# Minibinder variants against a Cystobacterineae response regulator

The target was a two-component response regulator protein from Cystobacterineae.

Target sequence: MQRVLVLEDDNDLRSLLCDMLLLSGAKSCVSVRSFEDLRRQQEQVPECGLALLDVNLGAGRPSGLDAYHWLRENGFTGRAVFLTGHARSHPVLDQARDLANARVMTKPVGAKDVMALVRELDAPSAS

Starting binder sequence: MSKEFKDLAKKFAEDPSSLSDKEFKAMAKELKKDPRSYKVMLQEFFKKGSPLEDFIKFMKKYLQ

All structures were computer models of the complex, and all binding outcomes were predicted from them rather than measured.

## Helices 3 and 4 against the target's helical face

The first candidate changed binder Tyr38 to Val, and with this mutation the binder was predicted to fall far short of the starting design, which served as the template. Tyr38, on helix 3, had packed against target Asp19 and hydrogen-bonded to it. With valine, the binder could not be placed reliably on the target, perhaps because this short side chain lacked tyrosine's reach and hydroxyl.

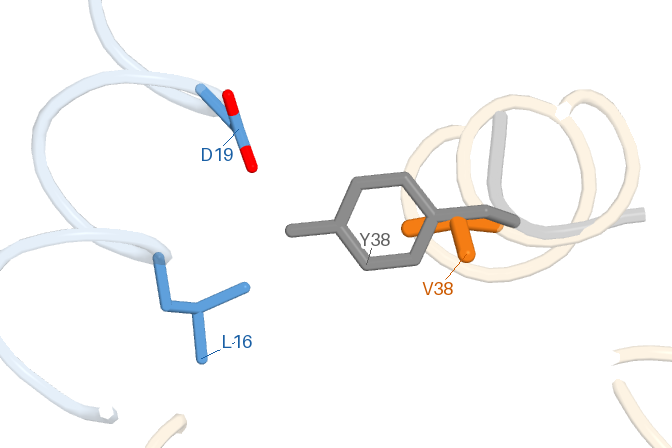
Tyr38 to Val, overlaid on the template's pose, with the old side chain gray, the new one orange, and target Leu16 and Asp19 blue. Each close-up shows one of several predicted models, with close polar atoms joined by dashes; a bond that most other predictions lack is treated as absent in the text.

For Ile56 to Tyr, on binder helix 4, predicted binding moved in neither direction. Isoleucine had touched target Asp12, Leu13 and Leu16. Tyrosine kept the first two and traded Leu16 for packing and a hydrogen bond with target Asp10, while binder Phe46 lost target Ala111. The gains and losses may have cancelled, and the template stayed.

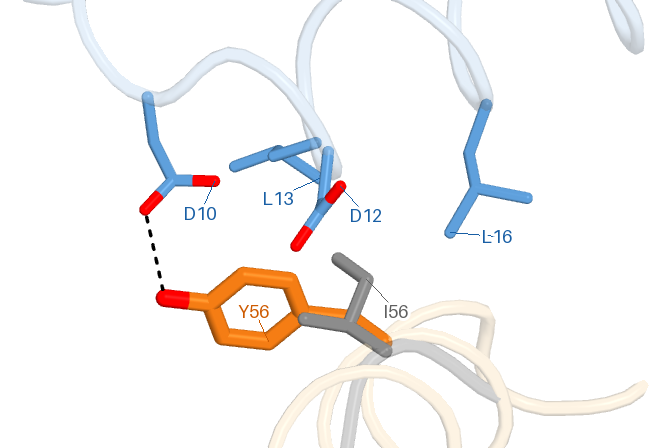
Ile56 to Tyr, with target Asp10, Asp12, Leu13 and Leu16.

When Leu52 to Tyr was introduced into the template, predicted binding was greatly weakened. Leucine had nestled among target Leu16, Met20, Val109 and Ala111, with a backbone hydrogen bond to Val109. No dependable complex emerged for tyrosine, whose larger, polar-tipped ring probably fitted this hydrophobic hollow poorly.

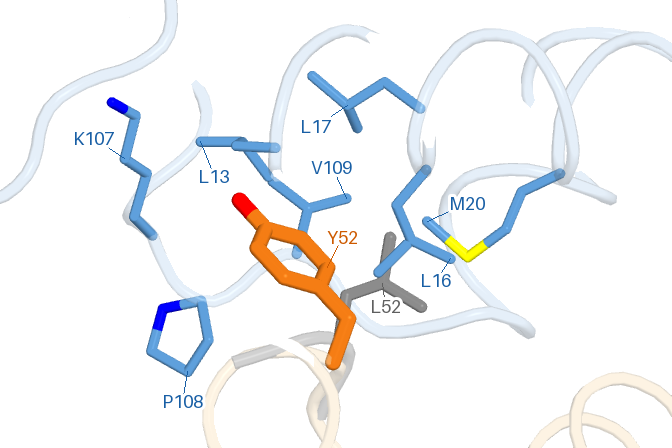
Leu52 to Tyr, with target residues including Leu13, Leu16, Met20 and Val109.

As a result of changing binder Leu42 to His, computed affinity dropped sharply. Leucine had rested on target Asp19, Met20 and Leu23, whereas this candidate's placement was uncertain. A polar imidazole was plausibly a poor partner for the methionine and leucine there.

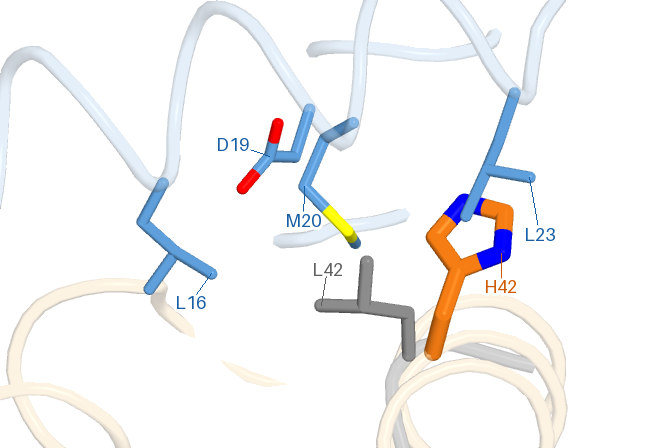
Leu42 to His, overlaid on the template's pose, with target Leu16, Asp19, Met20 and Leu23.

The model suggested that binder Tyr38 to Ile left affinity far lower than before. Like valine, isoleucine could not supply the side-chain hydrogen bond to target Asp19, and it gave no trustworthy binding arrangement. Together, the two results implied that hydrophobicity alone was insufficient here, although they did not separate the role of tyrosine's ring from that of its hydroxyl.

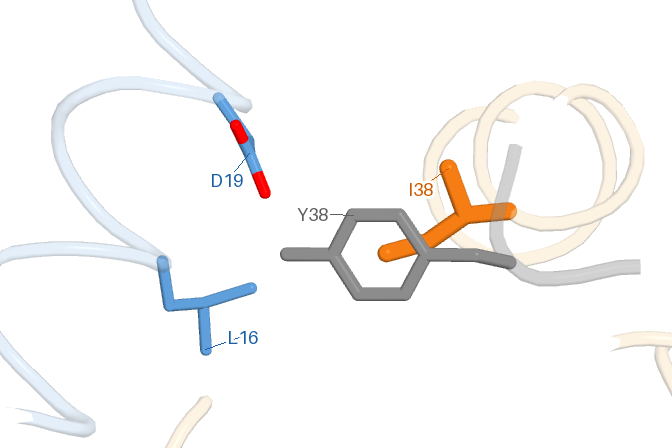
Tyr38 to Ile, with target Leu16 and Asp19.

## Helix 1 and the start of helix 4

Binder Glu4 to Val brought no real departure from the template in predicted affinity. Neither side chain made a lasting contact with the target from this helix 1 position, which probably explained why removing the charge mattered so little. The mutation was not kept.

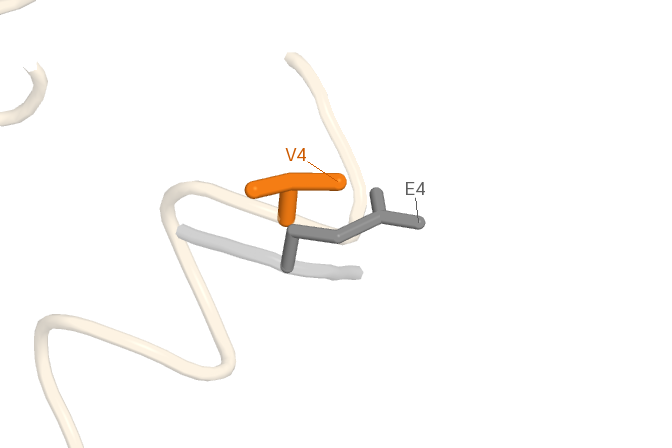
Glu4 to Val, with no target residue near enough to be drawn.

With Glu53 to Met included, the binder was expected to track the template closely. Glutamate had leaned on Pro108 in a target loop. Methionine only grazed target Pro108 and Val109, while binder Leu52 picked up target Gly110. The new hydrophobic side chain apparently found little surface to bury, and Glu53 stayed.

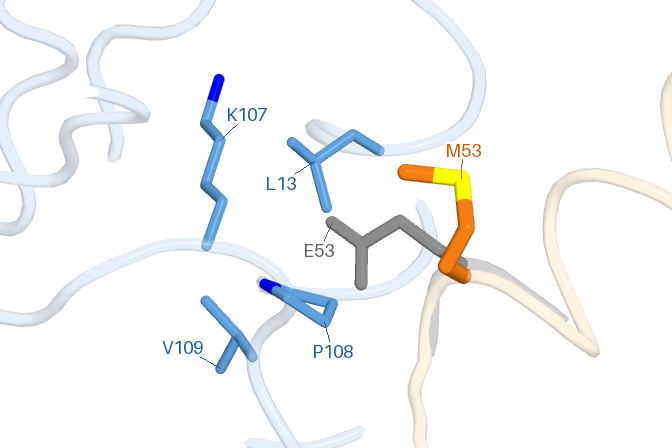
Glu53 to Met, with target Leu13, Lys107, Pro108 and Val109.

## Helix 3 near target Met20 and Met115

For binder Phe46 to Thr, the predicted trend in binding was flat. Phenylalanine had spanned target Met20, Leu23, Ala111 and Met115, of which threonine reached only Met115. That so much contact could go at no evident cost suggested that the ring contributed less than its size implied. The template was unchanged.

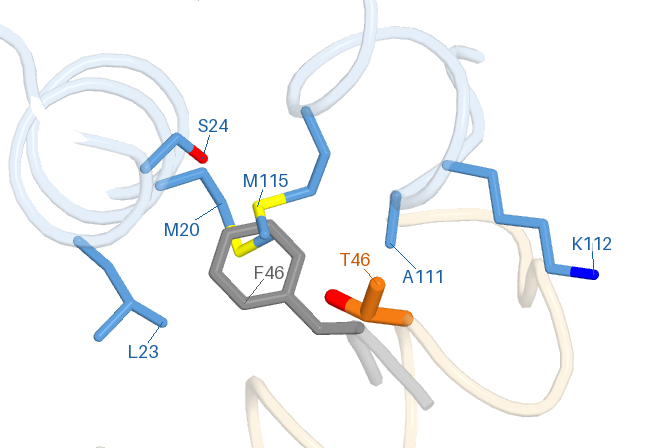
Phe46 to Thr, with target residues including Met20, Leu23, Ala111 and Met115.

When Phe46 to Ile was introduced instead, predicted binding improved, and this candidate became the template. Isoleucine held on to target Met20, Leu23 and Met115 and gave up Ala111. A medium-sized aliphatic side chain may have fitted more comfortably than the rigid ring while covering hydrophobic surface that threonine could not reach.

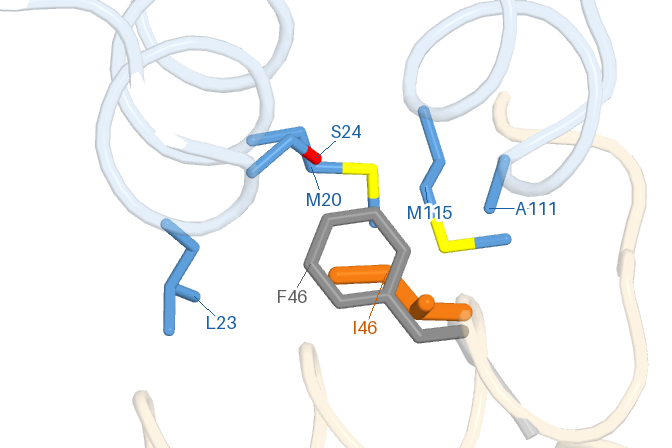
Phe46 to Ile, with target Met20, Leu23, Ser24, Ala111 and Met115.

As a result of changing the neighboring binder residue, Phe45 to Lys, modeled affinity decreased steeply. In the new template, Phe45 had lain against target Met20. Lysine lost that contact and merely brushed target Ala111. Burying a charge is costly, which likely made lysine ill-suited to this nonpolar patch.

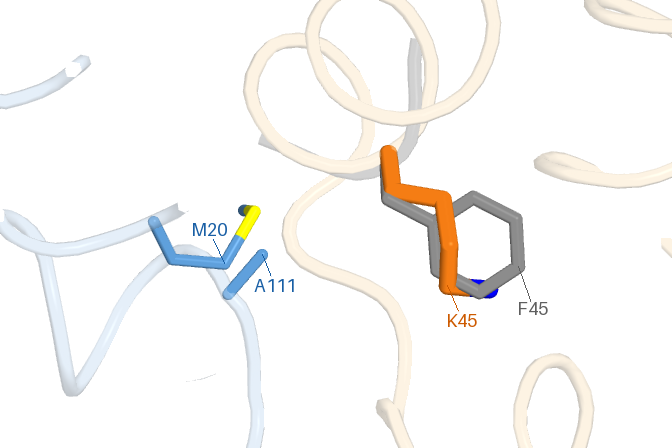
Phe45 to Lys, with target Met20 and Ala111.

## Along the target helix from Asp12 to Leu23

The model indicated that binder Phe55 to Asp left affinity much lower than the template's. The ring on helix 4 had covered target Leu16, and the aspartate candidate found no convincing position on the target. Lost hydrophobic packing was a likely cause, possibly compounded by bringing a negative charge toward a helix that carried target Asp12 and Asp19.

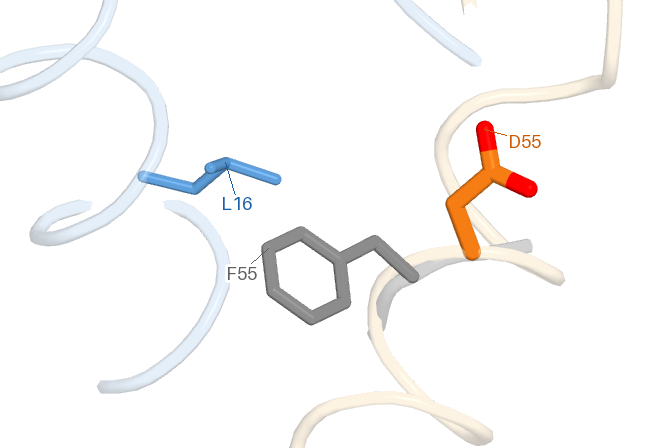
Phe55 to Asp, with target Leu16.

Binder Lys39 to Ile registered no appreciable change in predicted affinity and was not carried forward. Lysine had packed against target Leu23, presumably through its long hydrocarbon stem, whereas isoleucine scarcely reached it. Greater hydrophobicity seemed to offer little without close contact.

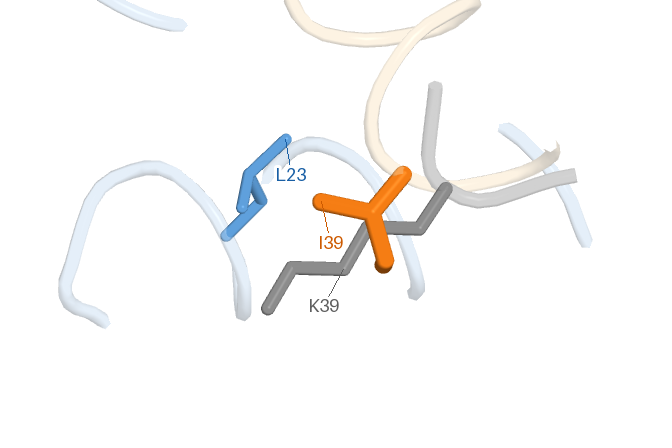
Lys39 to Ile, with target Leu23.

With Phe45 to Met included, the binder was predicted to outbind the template by a wide margin, and Met45 joined Ile46 in a new template. Methionine touched target Met20, as phenylalanine had, while binder Leu52 lost its packing against target Val109. These contacts did not explain the gain. One possibility, consistent with the lysine result, was that the site favored a flexible side chain provided it was nonpolar.

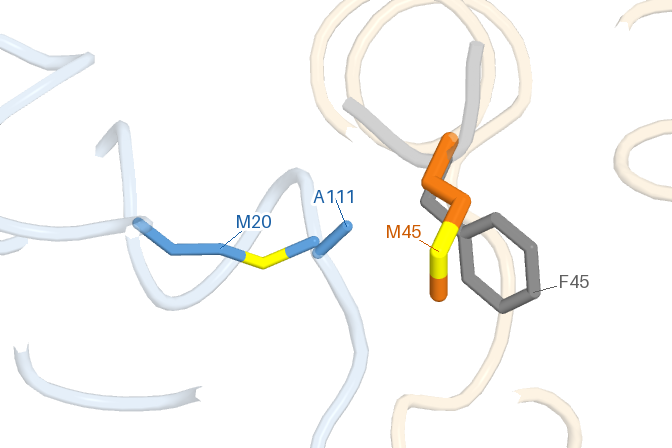
Phe45 to Met, with target Met20 and Ala111.

For binder Ile56 to Thr, the direction of predicted binding was upward, and the mutation entered the template. Threonine retained target Asp12 and Leu13 but released Leu16, and binder Leu52 gained target Val114. Tyrosine had also offered a hydroxyl here without benefit, albeit in an earlier template, so threonine's smaller size may have mattered, perhaps by letting helix 4 settle closer.

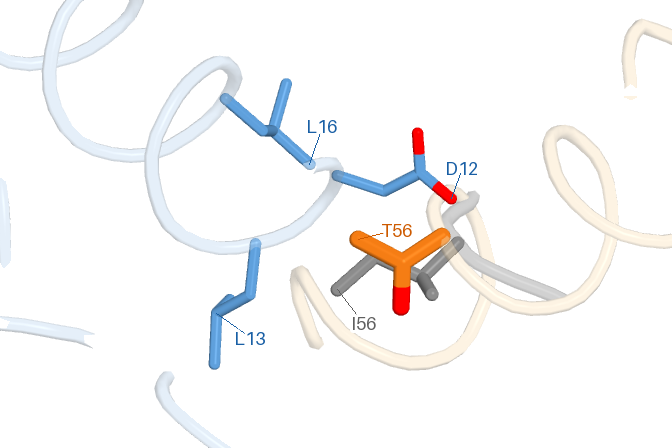
Ile56 to Thr, with target Asp12, Leu13 and Leu16.

When Leu42 to Gln was introduced into this template, predicted binding was weakened. Glutamine kept target Met20 and Leu23 and hydrogen-bonded to the Met20 backbone, but lost Asp19. Elsewhere, binder Tyr38 gained target Leu16, and binder Ile46 lost target Met20. The new bond apparently did not repay the cost of burying a polar group. As with histidine, the comparison favored leucine.

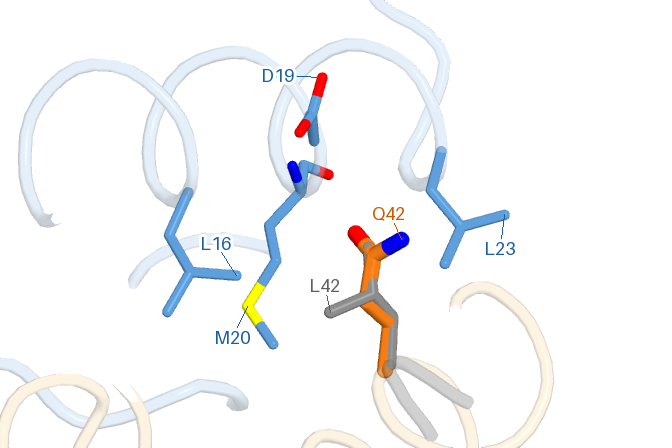
Leu42 to Gln, with target Leu16, Asp19, Met20 and Leu23.

After the change of binder Ile46 to Leu, computed affinity held. Leucine added target Ala111 to isoleucine's contacts with Met20, Leu23 and Met115, and binder Gln43 reached target Leu23. However, binder Met45 and Leu52 both lost target Met20, and Leu52 also lost target Val114. Packing seemed to have been merely redistributed, and Ile46 remained.

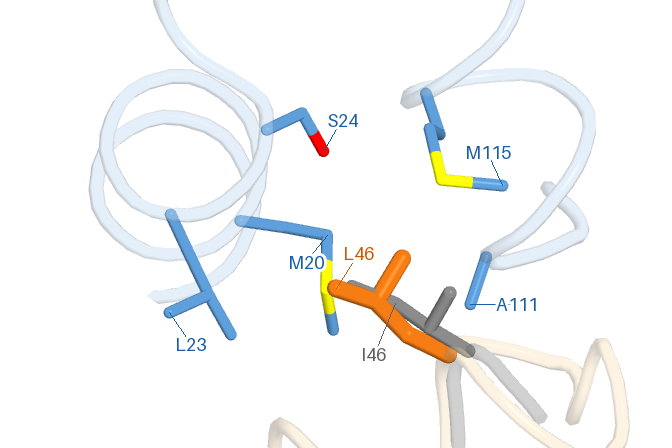
Ile46 to Leu, with target Met20, Leu23, Ser24, Ala111 and Met115.

## The whole interface

The best design combined Phe45 to Met, Phe46 to Ile and Ile56 to Thr. It was predicted to bind far better than the start, through a confidently modeled interface.

Final binder sequence: MSKEFKDLAKKFAEDPSSLSDKEFKAMAKELKKDPRSYKVMLQEMIKKGSPLEDFTKFMKKYLQ

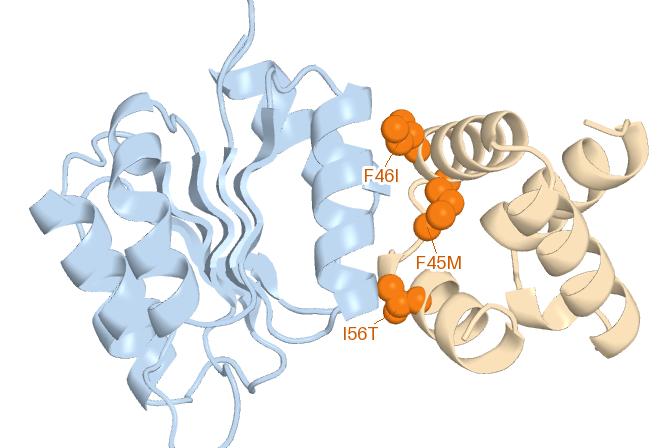
The final complex, with the target pale blue, the binder pale orange, and side chains that differ from the start as orange spheres.

The predictions favored a hydrophobic center on binder helices 3 and 4. Binder Leu42, Met45 and Ile46 gathered around target Met20, with leucine serving about as well at position 46. Binder Phe55 covered target Leu16. Binder Leu52 sat among target Leu13, Leu16, Leu17, Met20, Ala111 and Val114, while the backbones of binder Ser50 and Leu52 hydrogen-bonded to target Ala111 and Val109, respectively.

Near the target's acidic residues, the predictions favored tyrosine at binder position 38, hydrogen-bonded to target Asp19, and a small threonine at 56. Binder Lys60 formed salt bridges with target Asp10 and Asp12, though it was never varied.

The changes to avoid in the binder, according to the models, were polar residues at 42, lysine at 45, aspartate at 55, a bulky tyrosine at 52 and branched aliphatic residues at 38. Added hydrophobicity at 4, 39 or 53, where the new side chains made little or no target contact, brought no predicted benefit.